# Fitting a minibinder to a Maribacter PrcB domain protein

A lone phenylalanine sits among aliphatic strand residues and largely polar loops at this binding site. The target is a PrcB C-terminal domain-containing protein from an unclassified Maribacter, possibly just one domain of it. All structures and outcomes here are computed, not measured: each effect reflects a prediction of the interface.

Target: MTHYIAHPLIKNLKTKLSFLGLTLLFIFSCDNNSRTDCATVVCAQQLLLIELVNEEGVNLITNETYSLENIVVSKDDIQVNDSGNSSTETIIIFISGMEGSNTYEVFLNDSETDILVLNLRKNSSGSDCCSPPFTIEKATYNETDIEIIRKESALERIRVVK

Starting binder, 84 residues: DFDEKLIILRVFLRQYLKQNGNDKSVEDILYAIDKELKKNGDAKDSFKEIIKLLKDNGLFDDFQYAIQYLFDEDDDDFIDFIRR

Modelled complex:
Amino acid sequence: MTHYIAHPLIKNLKTKLSFLGLTLLFIFSCDNNSRTDCATVVCAQQLLLIELVNEEGVNLITNETYSLENIVVSKDDIQVNDSGNSSTETIIIFISGMEGSNTYEVFLNDSETDILVLNLRKNSSGSDCCSPPFTIEKATYNETDIEIIRKESALERIRVVK
Amino acid sequence: DFDEKLIILRVFLRQYLKQNGNDKSVEDILYAIDKELKKNGDAKDSFKEIIKLLKDNGLFDDFQYAIQYLFDEDDDDFIDFIRR
Repeated sequence: MTHYIAHPLIKNLKTKLSFLGLTLLFIFSCDNNSRTDCATVVCAQQLLLIELVNEEGVNLITNETYSLENIVVSKDDIQVNDSGNSSTETIIIFISGMEGSNTYEVFLNDSETDILVLNLRKNSSGSDCCSPPFTIEKATYNETDIEIIRKESALERIRVVK
Repeated sequence: DFDEKLIILRVFLRQYLKQNGNDKSVEDILYAIDKELKKNGDAKDSFKEIIKLLKDNGLFDDFQYAIQYLFDEDDDDFIDFIRR
């Protein structure tokens, strides 16, 4: 202990102990609950569900008046509906486009093509991961105003009476 | 309606494959959804099984925001499915 040679800078045990204690405190403050890292998450595309019903409220896909496999919804000649072979009772479209008026052609069969118009407002980028890019301000189906329905979810739908 | 939630979840998983290419775990989960929809069982139990498959395959964190989209913000069922 008495053979201290000049300037071994790290022989001071009190200094080492204080530095080590400070380091240990930071190790146990590990909190990886950051929810702002959106690069690793999968965001859903914004959807609109279309229910086709008759005047009695009967679903026209379920009763086979229209065949879901034959239905094509397009925007600018690009198909925008989910084309999976599914058991759904609704037409599912991916909302895309620009702020303002967006026109979709709804091909039901060789005799019927309907027109859906969505007036979209582009949302500002939000602070949350996966904010929807658009607000649907207005919808018309074959030039008739139609209300957007949001029941027990963030999913948006229209109900079209044929 | 949990059958509708399963159908929409299937849409999201298909979009994932289109964007990211083949993924065996996602393909297996898609197959499992199709089986659950055909069973005519309790749709809530079926959805719970699909959420479990996502967790078991390490995919739940990747899809948590897409799943949240299927529920209202205050939905107790969402809390039950998402938290352990």

The binder lays helix 1 across the target's strands and helix 4 against its loops. Each step places mutations in the template, the best binder so far, and is compared with it.

## The two contact helices and their surroundings

What does I8D+F63M+F71Q do? I8 rests on target L47, I92 and L155, F63 rests on target V42, and F71 grazes target E152 and S153. Predicted affinity falls sharply. No reliable binding mode emerges. Burying aspartate among hydrocarbons is a likely cost, though the mutations are not separated.

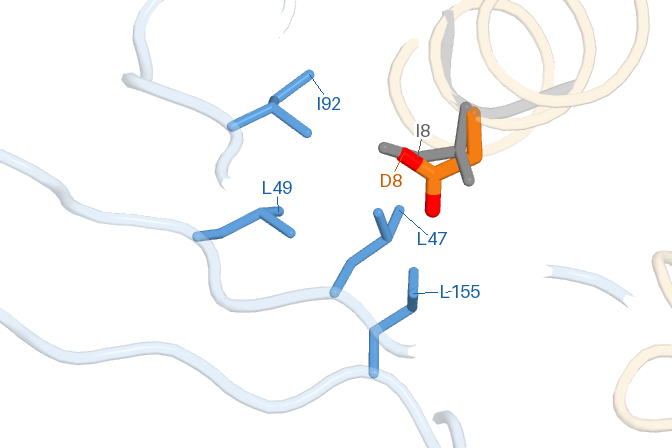
I8D overlaid on the earlier pose near target L47, L49, I92 and L155, with the old side chain gray, the new orange and target residues blue. In every panel, a dashed line is a polar contact in that particular model; the text counts only contacts that most of the models share.

How does L70F fare, where the helix 4 leucine only brushes target E152, S153 and L155? Predicted affinity falls. The ring packs against L155, but binder D72 loses target E152, suggesting that the bulk disturbs the neighboring loop.

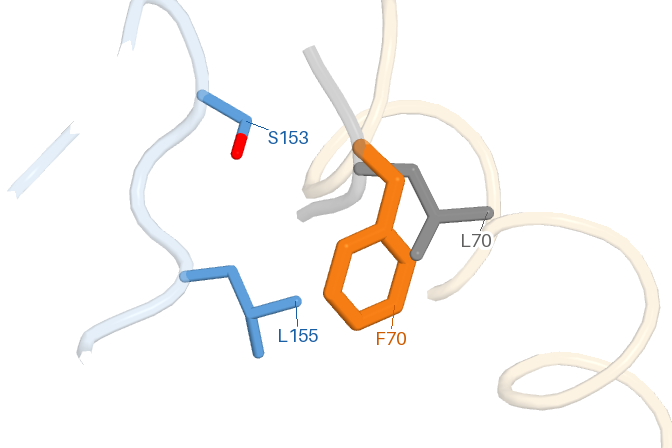
L70F beside target S153 and L155.

What about L37M in helix 2, where leucine just reaches target S87? Predicted affinity holds steady. Methionine finds no lasting contact, so this position probably lies outside the working interface.

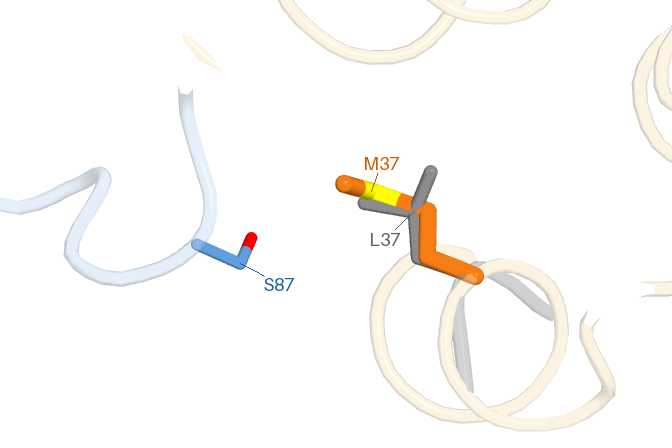
L37M near target S87.

## Helix 1 and the strand surface

What follows from E4S+I7N+F12Y? E4 lies on target L49 and forms a salt bridge with target R157, I7 touches target S87 and T88, and F12 covers target A44 and L47. There is little change in predicted affinity. S4 lets go, N7 keeps T88, and several contacts with target V42 disappear. Y12 adds a hydrogen bond to the backbone of target Q45, which may offset these losses.

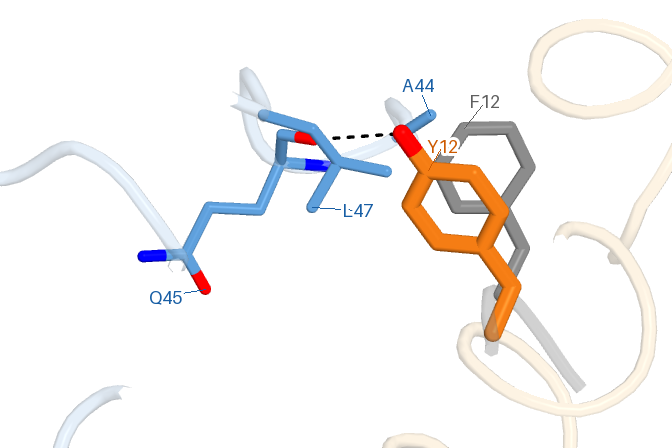
F12Y with target A44, Q45 and L47.

How does V11K behave, given that valine sits against target D82 and F94? Predicted affinity falls steeply, and the model cannot place the binder confidently. Although D82 offers an opposite charge, lysine is probably too long and polar for the space beside F94.

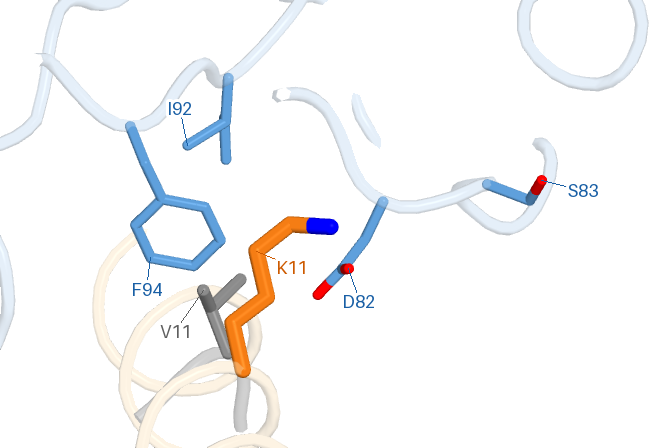
V11K among target D82, S83, I92 and F94.

What happens with R14I+F71Y+D72E? R14 pairs with target D82. After helix 4, F71 skims the target while D72 touches target E152 and hydrogen-bonds to the backbone of target S153. The result is a fall in predicted affinity. Both polar bonds vanish and Y71 has no steady partner; either broken bond could contribute.

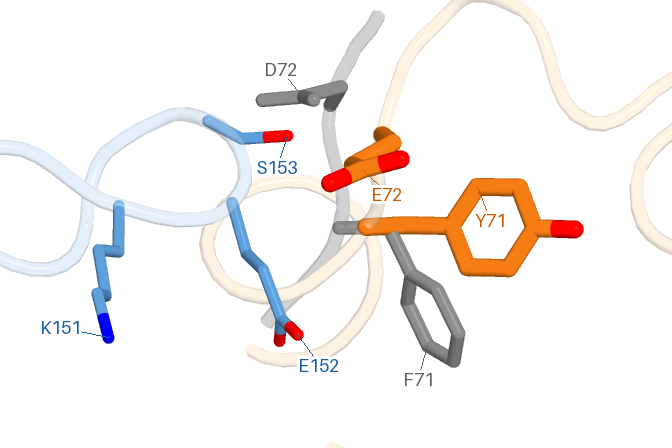
D72E and F71Y near target K151, E152 and S153.

What does F12E make of the ring's place on target A44 and L47? Predicted affinity stays level. Glutamate gives up L47 but hydrogen-bonds to the backbone of target Q45, while binder Y69 loses target L155. A ring is evidently dispensable here.

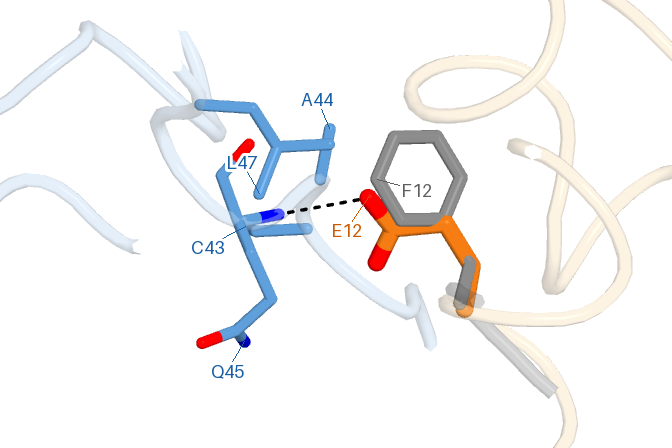
F12E with target C43, A44, Q45 and L47.

## Helix 4 and the target's loops

Where does Y65L+L70R+F71Y lead? Y65 lies against target V41, C129 and C130, while L70 and F71 lightly touch the target loop around S153. Predicted affinity falls. The binder shifts: L65 loses contact, R70 reaches target A44, Q46 and P133, and binder I8 leaves target L47. The new contacts apparently cannot replace the original fit.

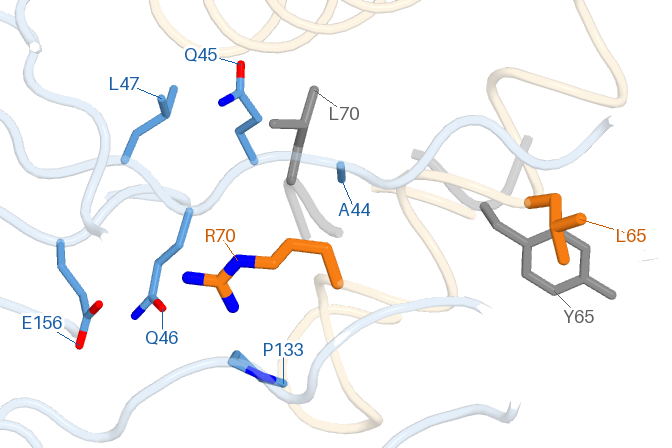
L70R and Y65L, with the old binder overlaid on the new pose, near target A44, Q46 and P133.

And R10L+D62F+Q64Y? R10 brushes target N85 and S87, D62 shares a backbone hydrogen bond with target V42, and Q64 has no steady partner. Again predicted affinity falls. The pose moves and binder I8, F63 and Y65 lose contacts. None of the new side chains engages the target, so their added hydrophobicity seems to buy nothing.

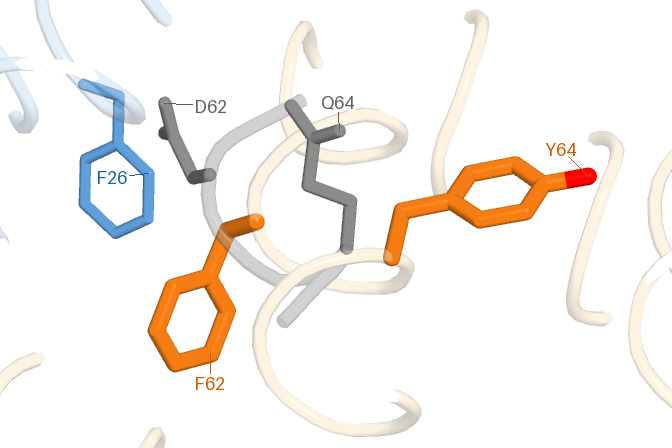
D62F and Q64Y, with the old binder overlaid on the new pose, and target F26.

## Along the flanks of both helices

What comes of R14S+Q15W+F71Y? R14 bridges to target D82, Q15 lies on target Q45 and F94, and F71 is peripheral. The combination makes predicted affinity fall. W15 keeps both partners, but S14 cannot reach D82. The missing salt bridge is a plausible cause, though tryptophan's bulk may also matter.

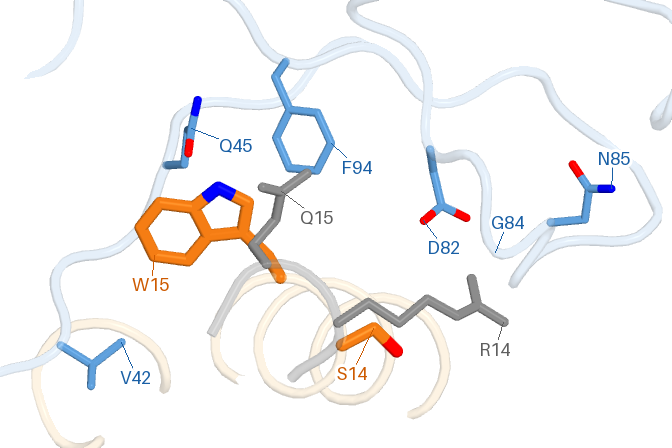
Q15W and R14S near target Q45, D82 and F94.

How is E4R+Q64G+L70K received? E4 meets target L49 and R157, Q64 has no lasting contact, and L70 grazes target L155 and its neighbors. Predicted affinity falls a long way, with no dependable pose. Arginine facing R157 could repel, and glycine could loosen helix 4.

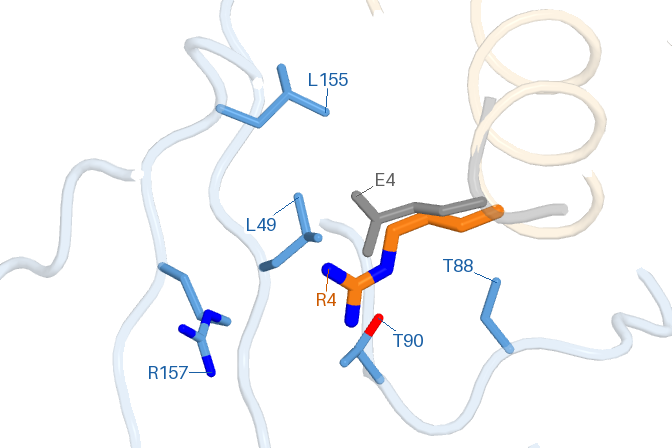
E4R near target L49, L155 and R157.

What does Y65W change, where tyrosine meets target V41, C129 and C130? Predicted affinity is essentially unchanged. Tryptophan retains V41 and C130, suggesting that either ring can cover this patch.

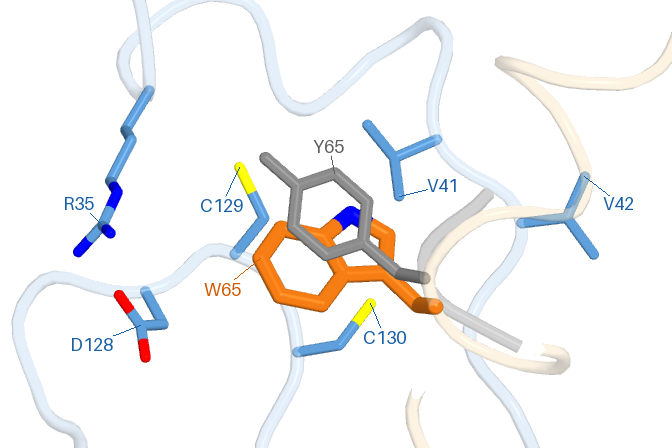
Y65W with target V41, C129 and C130.

What does R10L do alone, replacing an arginine that skims target N85 and S87? Predicted affinity falls. L10 makes no steady contact, and farther away binder I8 loses target L47 while D62 and F63 lose target V42. Arginine may suit this polar edge better, but its faint contacts do not explain those distant changes.

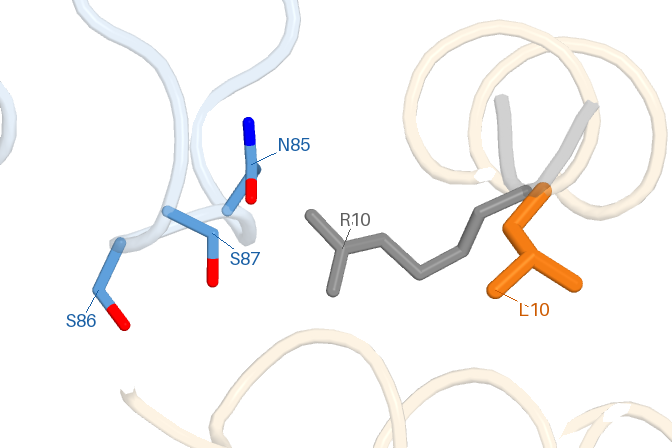
R10L beside target N85, S86 and S87.

## Around the target's A44 and Q45

What is the effect of Y16F+Y69F+F71R? Y16 touches target V42, Y69 spans target A44, A154 and L155, and F71 is marginal. A large fall in predicted affinity follows. The binder shifts, F16 keeps V42, F69 keeps only A44, and R71 finds no partner. The lost hydroxyls may have helped position the helices, but the new charge could also be responsible.

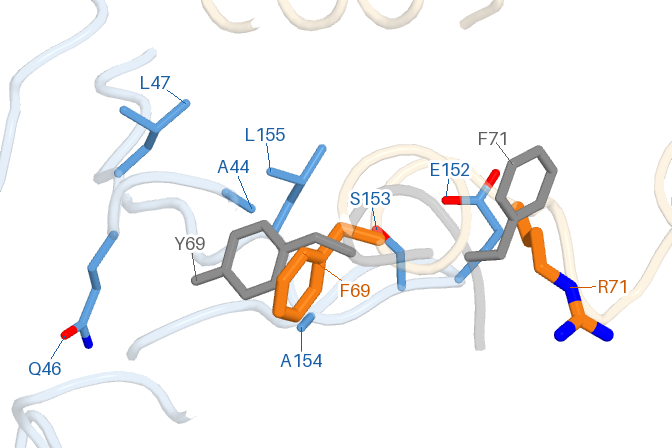
Y69F and F71R near target A44, S153, A154 and L155.

How does F12Q compare with the ring on target A44 and L47? Predicted affinity rises, and this becomes the template. Q12 packs against A44 and target Q45 and hydrogen-bonds to the Q45 backbone, while binder Y69 gains L47. Tyrosine and glutamate also make that bond, so glutamine's advantage may lie in providing it without a bulky ring or a charge.

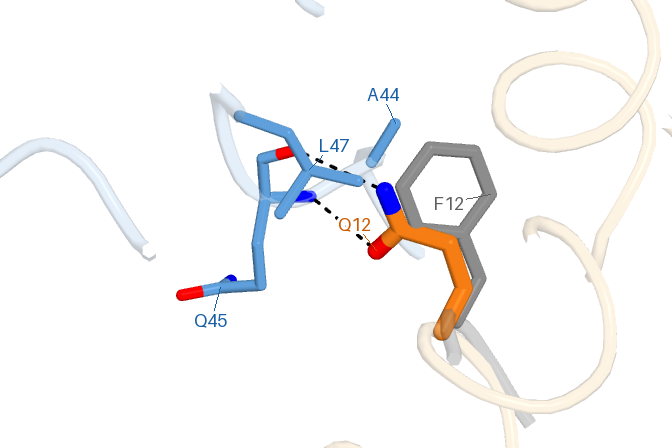
F12Q with target A44, Q45 and L47.

What of Q12Y+Q68K+F71L? Q12 holds target A44 and Q45, Q68 has no steady partner, and F71 brushes target E152 through A154. Predicted affinity falls. Y12 keeps the hydrogen bond and reaches target L47, which binder Y69 loses; K68 and L71 have no lasting contacts. The two tyrosines may compete for L47, although no mutation is isolated.

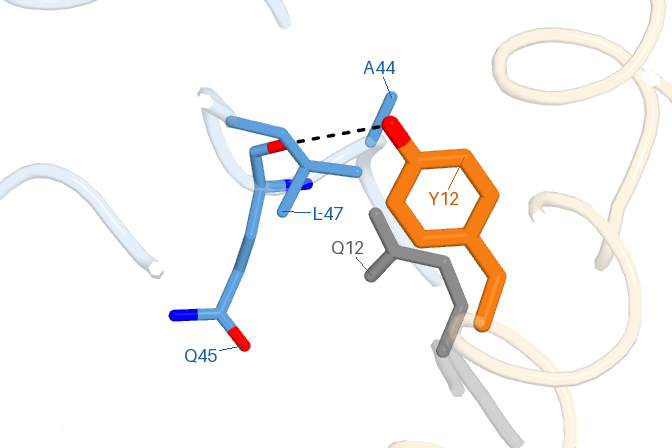
Q12Y with target A44, Q45 and L47.

What does Q15F+A66V+E73D bring? Q15 lies on target Q45 and F94, A66 hardly reaches target V42 and A44, and E73 has no steady partner. Predicted affinity rises, and all three mutations join the template. F15 sets a ring against F94, V66 packs on V42 and A44, and D73 stays unengaged. Fuller hydrophobic packing is the likely reason, but the credit cannot be divided.

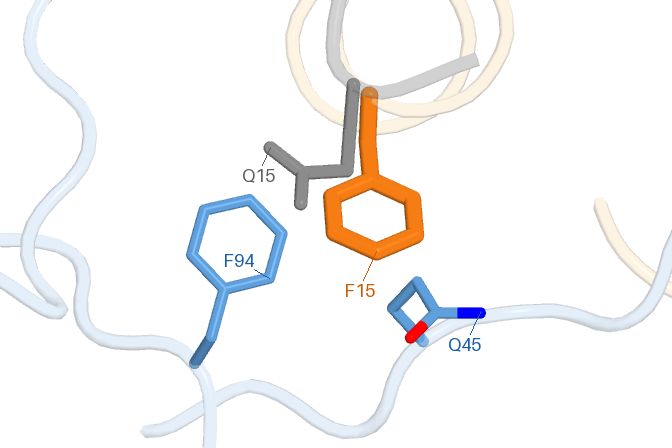
Q15F with target Q45 and F94.

## The leucine patch and the binder's edges

How does I8L+D62K+D74K turn out? I8 rests on target L47 and L155, D62 bonds to the backbone of target V42, and D74 has no steady partner. Predicted affinity stays about the same, so the template stands. L8 keeps both leucines, K62 preserves the bond and K74 remains free. A bond between backbones can plausibly survive a reversal of side-chain charge.

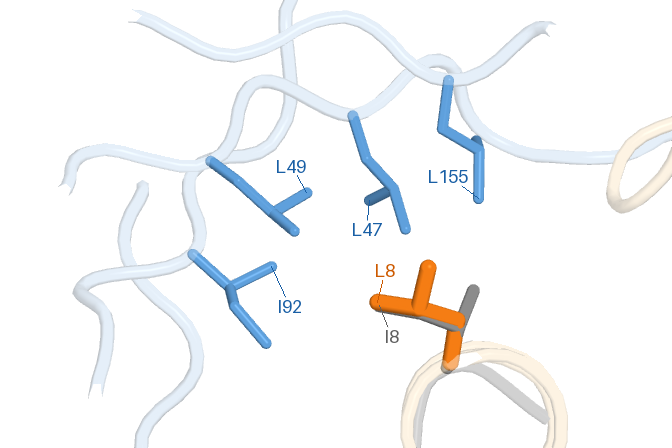
I8L among target L47, L49, I92 and L155.

## The resulting interface

The best design carries F12Q+Q15F+A66V+E73D. Its predicted affinity is far above the starting binder's, and its interface is modelled with confidence.

Best binder: DFDEKLIILRVQLRFYLKQNGNDKSVEDILYAIDKELKKNGDAKDSFKEIIKLLKDNGLFDDFQYVIQYLFDDDDDDFIDFIRR

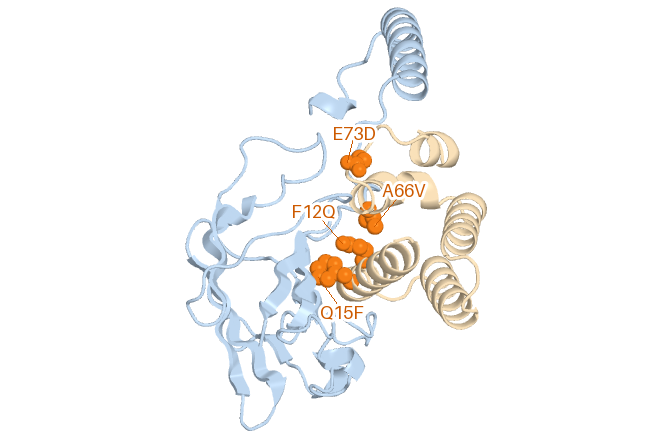
The whole complex, with the target pale blue, the binder pale orange and side chains that differ from the start as orange spheres.

## What this target asks of a binder

The predictions favor a hydrophobic center on helix 1: isoleucine or leucine at binder position 8 against target L47 and L155, and valine at 11 beside target I92 and F94. Position 12 does best with glutamine, bonding to the backbone of target Q45. Phenylalanine at 15, against target F94, and valine at 66, against target V42 and A44, are favored as part of a joint change.

Around this center, the preferred binder keeps Y16, F63 and the backbone of position 62 on target V42, tyrosine or tryptophan at 65 on target V41 and C130, and Y69 across target A44, L47 and L155. At the edges, binder R10 lies by target S86, while E4 and D72 pair with target R157 and R150, though the E4 bridge does not appear essential.

The predictions argue against lysine at 11, leucine at 10 and phenylalanine at 70. With less certainty, because they come in combinations, they also disfavor a charge at 8, a positive residue facing target R157, replacing R14, and exchanging the tyrosines at 16 and 69 for phenylalanine.